Design review of a minibinder against a Mesorhizobium DUF6894 family protein

Target: MAHGTTSSPPNLGLESLTDSRNNMPRYFLDLYNGDGLTVDREGQVFDTRERLRREAIRILPDIVRDEILEGDRTAITVKVRDENGRQVFEASLVVSSGWCD

Starting binder: MDKELLRKVLRIARKAIKLLAKKFKVPSDALYLAYMIAKQEVKKMKEPTEEEMIEEFKRLMAEALVRLLKERGEYTPEEIERIVDEAVREARQ

Backbone model:
């Protein structure tokens, strides 16, 4: 059964600066950890870019805290995409080590 | 919100993630995405008890594991929920 098609104009540029919950942007946080990539398919809504930045940064030490560090370098990166697939934020946590001889 | 209580719950959640990633042989990073969502949801709660926060983490972890393990067919959602509950109980000790 064909679902009725509703075609609305794009909802761009006309929303109030105080408009909030119905139009809060969704972001996708992909995690790069060594050779592995974990793609965020579900995404998360954040009410401000400041909150997005803070939470994206804070996940990195949470992950590293519980990992067994092997070798001389560990690097974890979060790359944040908006709904258009454009990367809008990136953060990395890097641990490098070596004996000093 | 009680910051010390939240910190305790988050520590329990991270311990459980380690146990669950090992048990189900999934990358722990995927469970940390669910953890991030759960942390935000718990912060929205009005004066939650430790148990209410733990239940929210368990719910979201189980949902994430159901999605991650869907194509393997090794576990039912009910089995996943039980294993999540066990991992959290272990993490609380």
């Amino acid at each position: 059964m064909a679902h009725g098609t509703t075609s609305s104009p794009p909802n761009l540029g006309l929303e109030s600066l105080t408009d909030s919950r119905n139009n809060m942007p969704r972001y996708f946080l992909d995690l790069y950890n060594g050779d592995g990539l974990t793609v965020d398919r579900e995404g998360q809504v954040f009410d401000t870019r400041e909150r997005l930045r803070r939470e994206a940064i804070r996940i990195l030490p949470d992950i590293v805290r519980d990992e067994i560090l092997e070798g001389d370098r560990t690097a974890i990166t979060v790359k944040v995409r908006d709904e258009n697939g454009r990367q809008v934020f990136e953060a990395s946590l890097v641990v490098s080590s070596g004996w000093c001889d | 919100m009680d910051k010390e209580l939240l910190r305790k719950v988050l520590r329990i959640a991270r311990k459980a993630i380690k146990l669950l990633a090992k048990k189900f042989k999934v990358p722990s990073d995927a469970l940390y995405l669910a953890y991030m969502i759960a942390k935000q949801e718990v912060k929205k709660m009005k004066e939650p008890t430790e148990e209410e926060m733990i239940e929210e983490f368990k719910r979201l972890m189980a949902e994430a594991l159901v999605r991650l393990l869907k194509e393997r067919g090794e576990y039912t959602p009910e089995e996943i929920e039980r294993i999540v509950d066990e991992a959290v109980r272990e993490a609380r000790q």

The target site combines a helix (E55, I59, D62, I63, D66) with strand residues L29, L31, N33 and T38 and nearby loops. The binder lays its second helix across this surface, flanked by R14 from its first helix and R67 from its third. All structures and outcomes here are computed, with no measured affinity behind them. Each variant is compared with the template, the best design so far. Substituted positions always belong to the binder.

The first variant changes A to G at position 38 and E to K at position 63. Neither original residue steadily touches the target. Predicted binding is greatly reduced, and no reliable complex emerges. The contacts do not explain why.

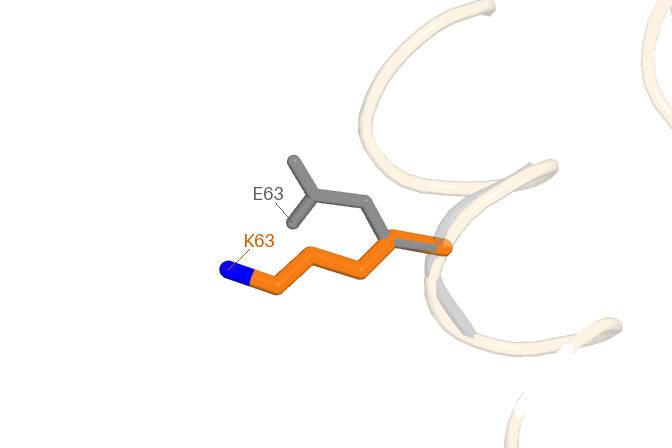
E to K at binder position 63, overlaid on the template pose with no target residue nearby (close-ups show old side chains gray, new ones orange and target residues blue). Each close-up shows one of several predicted models, with close polar atoms joined by dashes; the text follows the consensus of the predictions, so the two can differ.

Another variant pairs S to K at position 28, which also lacks a steady contact, with E to K at position 63. The pair is predicted to be strongly beneficial and becomes the template. K28 forms a salt bridge with target E67 and a hydrogen bond to the backbone of target I63, while K63 only grazes target E42. Binder R14 loses its bridge to target D66. Lysine plausibly suits this acidic edge, though neither substitution is isolated.

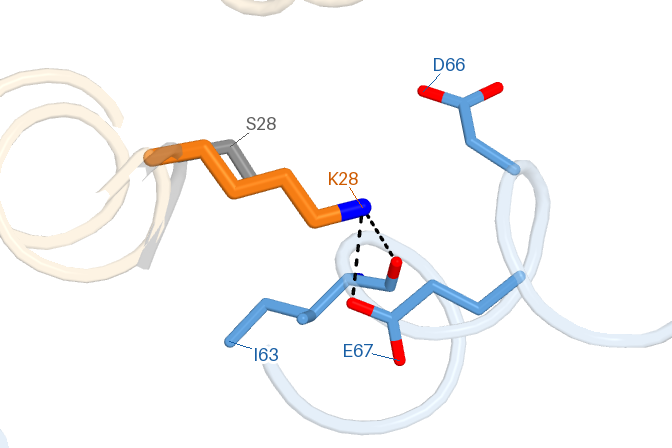
S to K at position 28, with target I63, D66 and E67.

Next come K to S at position 28, removing that lysine, and D to M at position 29, where aspartate hydrogen-bonds to target N33 and lies against L31 and T38. This is expected to be a much weaker binder, with no dependable pose. Losing polar anchors at adjacent positions may be responsible.

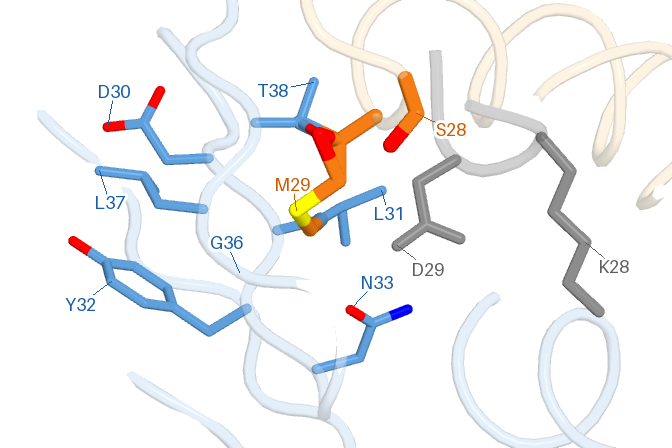
D to M at position 29 and K to S at position 28, with target L31, N33 and T38.

L to K at position 33 is combined with K to I at position 39. The leucine rests on target L31 and D40, and the lysine pairs with target D62. Predicted binding is sharply reduced, and the binder's placement is uncertain. A charge against the target's hydrophobic strand could be costly, as could the missing salt bridge.

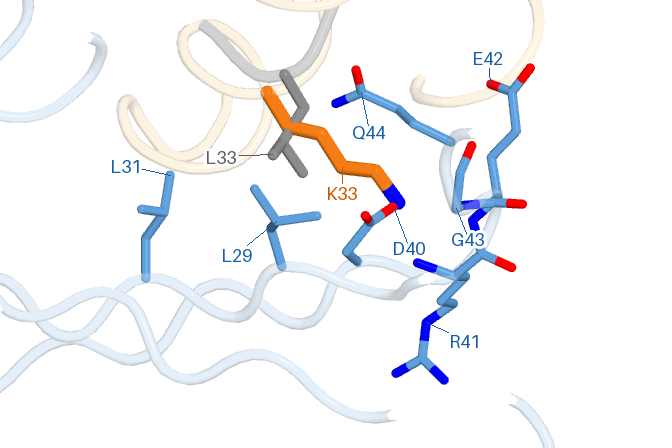
L to K at position 33 on the template pose, with target L29, L31 and D40.

R to Y at position 14 comes with K to D at position 28, replacing the partners of target D62 and E67, respectively. The combination is predicted to be highly deleterious and yields no trustworthy pose. Both positive charges are gone, and aspartate would probably repel E67.

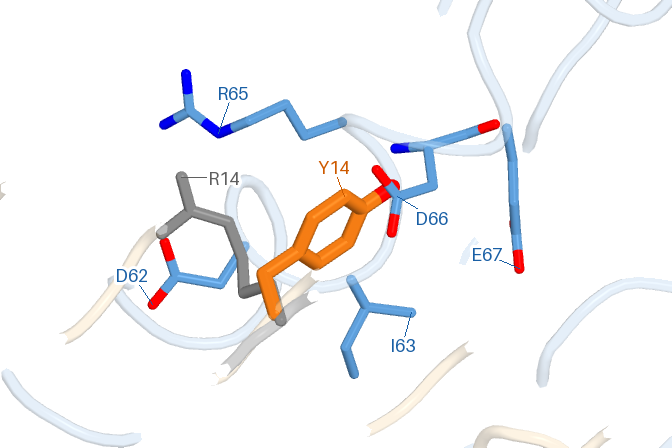
R to Y at position 14 on the template pose, with target D62, R65 and D66.

A further variant has K to M at position 28, the E67 partner, and Q to D at position 40, which brushes target R51. It is expected to bind far more weakly and does not dock convincingly. Methionine offers similar reach but cannot form lysine's salt bridge, though the aspartate may also contribute.

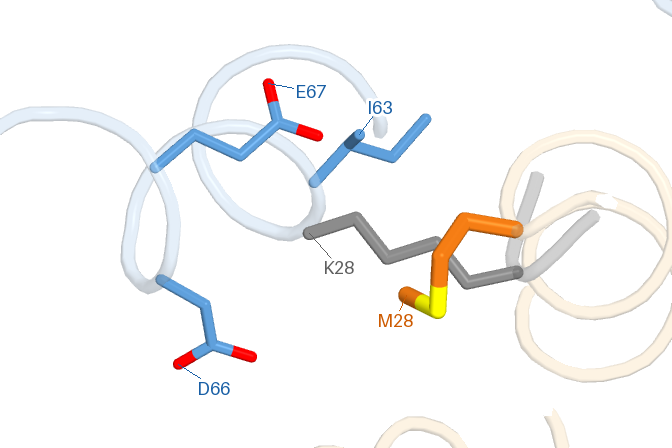
K to M at position 28 on the template pose, with target I63, D66 and E67.

P to A at position 27, a loop residue skimming target T38, accompanies M to Y at position 36, which nestles among target L29, Q44, E55 and I59. Predicted binding is greatly reduced. A27 still skims T38, but Y36 retains only I59. Binder R14 also loses target D62, and binder Y32 loses I59. A rigid ring seems to fit this hollow less well than flexible methionine.

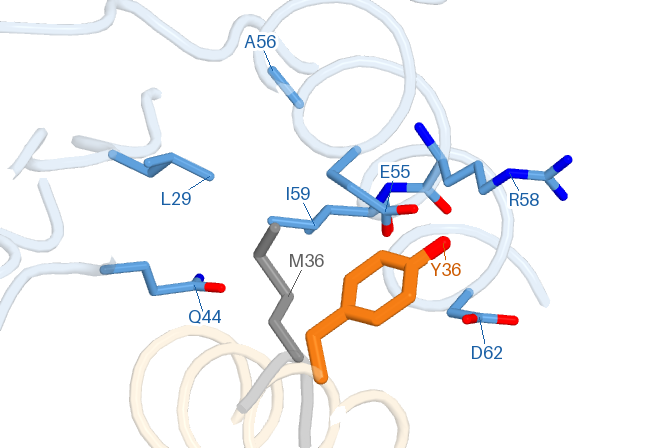
M to Y at position 36, with target L29, Q44, E55 and I59.

P to A at position 27 is then paired with K to H at position 39, the lysine bridging to target D62. The pair is predicted to be neutral, and the template stays. H39 merely grazes target R58, and binder Y32 again loses I59. The position 39 bridge thus looks dispensable and A27 tolerated, pointing to K33 and Y36 as the likelier causes of the earlier losses.

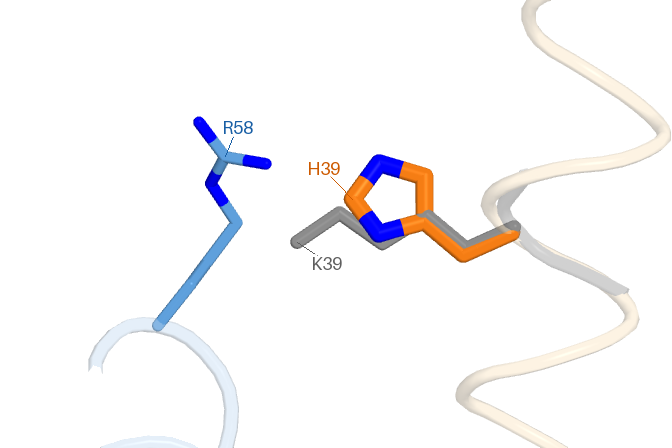
K to H at position 39, with the template overlaid on the variant's pose and target R58 drawn.

Y to M at position 32 is tried with A to G at position 38, which has no steady contact. The tyrosine lies on target I59, D62 and I63 and hydrogen-bonds to the D62 backbone. Predicted binding is improved, and both substitutions enter the template. M32 keeps D62 and I63, while G38 makes no lasting contact. Binder R14 switches its bridge from D62 to D66, binder Q40 gains a hydrogen bond to target R51, and binder Y35 loses I59. A slimmer side chain may let the helix settle differently, but credit cannot be divided. G38 is evidently acceptable in this setting, unlike in the first variant.

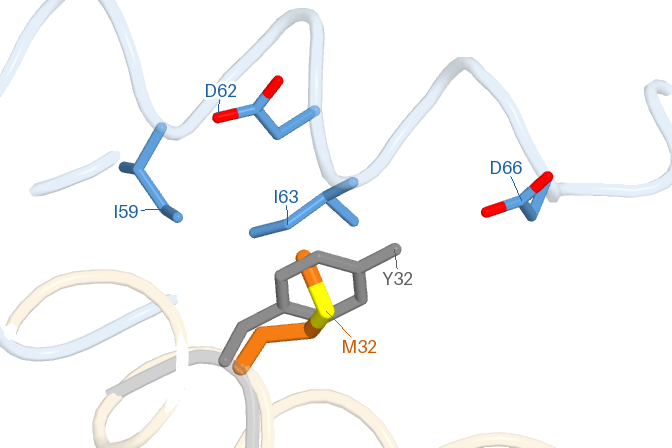
Y to M at position 32, with target I59, D62, I63 and D66.

On this template, K to A at position 18, which lightly touches target D66, joins L to F at position 33, seated on target L31 and D40. A much weaker binder is expected. A18 has no steady contact, while F33 adds target L29. However, binder D29 no longer packs against target N33, and a bridge the template makes between binder K63 and target E42 disappears. The larger ring may displace its neighbours, though losing K18 could matter too.

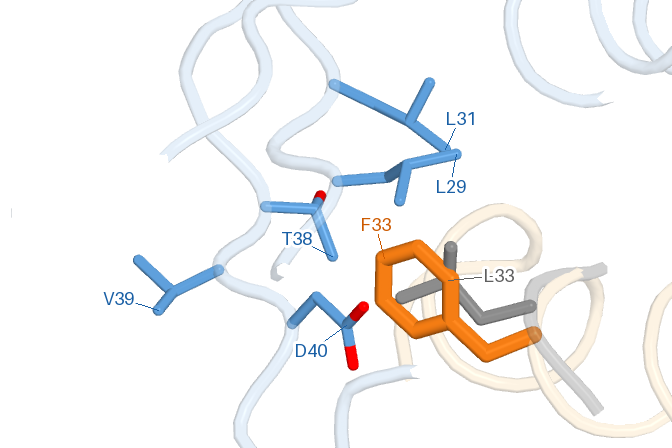
L to F at position 33, with target L29, L31 and D40.

D to S at position 29 and M to A at position 36 shorten, respectively, the partner of target N33 and the side chain reaching target L29 and I59. Together they are predicted to be severely deleterious, leaving no reliable pose. Alanine probably leaves the hollow empty, and serine may not reach N33.

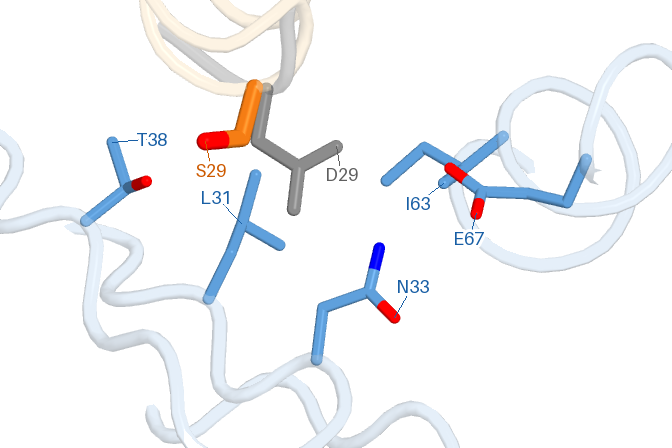
D to S at position 29 on the template pose, with target L31, N33 and T38.

K to L at position 28 and L to Y at position 33 replace the residues meeting target E67 and L31. Predicted binding is heavily reduced, and the complex is poorly defined. Leucine cannot pair with E67, and tyrosine may crowd the strand.

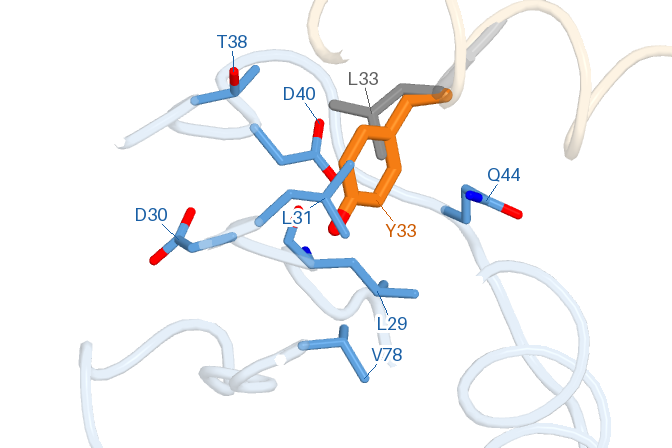
L to Y at position 33 on the template pose, with target L29, L31 and D40.

L to Y at position 33 also appears with R to H at position 14, where arginine lies along target R65 and bridges to D66. This variant is expected to bind much more weakly, again without a settled pose. The shared tyrosine is a suspect even with K28 present, but the shorter, mostly uncharged histidine could also forfeit the bridge.

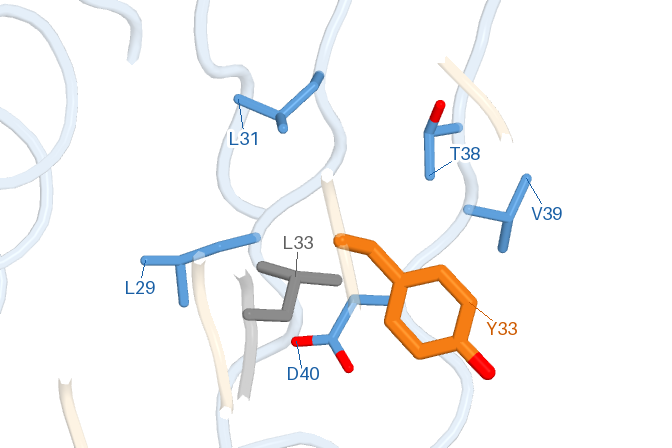
L to Y at position 33, with target L29, L31, T38 and D40.

M to Y at position 32, which rests on target D62 and I63, is combined with G to W at position 38, which has no steady partner. The change is predicted to be deleterious. Y32 touches the same residues, and W38 finds no stable contact. The bridges from binder R14 to target D66 and binder K63 to target E42 vanish, although K18 now pairs with D66, and D29 and Y35 gain packing on target L31 and I59. Added bulk may shift the helices unfavorably.

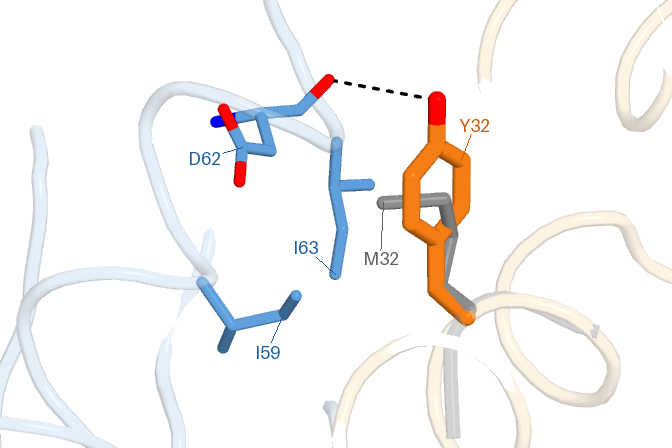
M to Y at position 32, with the template overlaid on the variant's pose and target I59, D62 and I63 drawn.

K to L at position 18, beside target D66, comes with Y to L at position 35, which leans on target D62. Predicted binding is far lower, with no credible placement. Two leucines may be poor company for these acidic residues.

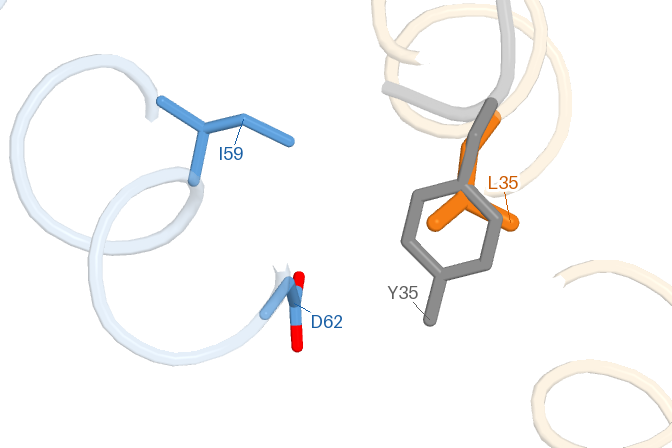
Y to L at position 35 on the template pose, with target I59 and D62.

K to N at position 18, again near target D66, is paired with I to L at position 37, which sits against target Q44. The pair is predicted to be strongly deleterious, and the pose is unresolved. Such modest contacts do not explain so large a loss. Every variant replacing K18 fares poorly, but always alongside another substitution.

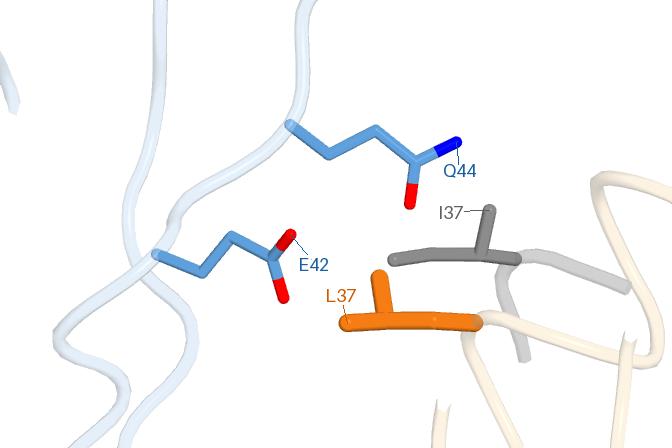
I to L at position 37, with target E42 and Q44.

The best design overall carries S to K at position 28, Y to M at position 32, A to G at position 38 and E to K at position 63. It is expected to be a much stronger binder than the start, and its interface is modelled with confidence.

Final binder: MDKELLRKVLRIARKAIKLLAKKFKVPKDALMLAYMIGKQEVKKMKEPTEEEMIEEFKRLMAKALVRLLKERGEYTPEEIERIVDEAVREARQ

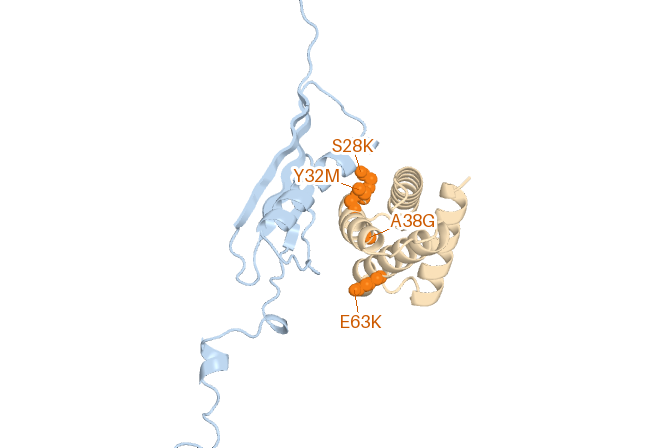
The final complex, with the target pale blue, the binder pale orange and side chains that differ from the start as orange spheres.

The predictions favor a helix with a flexible, nonpolar centre and charged edges, although the paired substitutions make each preference an inference. The centre uses binder M36 against target L29 and I59, L33 against L31, and M32 against I63, supported by Y35 on D62 and I37 on Q44. At the edges, binder K28, R14 and K63 supply positive charge to target E67, D66 and E42, while D29 hydrogen-bonds to target N33 and Q40 to Q44 and R51. K18 is worth keeping, whereas positions 27 and 39 appear more forgiving. The predictions disfavor losing the lysine at 28 or the aspartate at 29, placing a ring or a charge at 33, and putting either tyrosine or alanine at 36.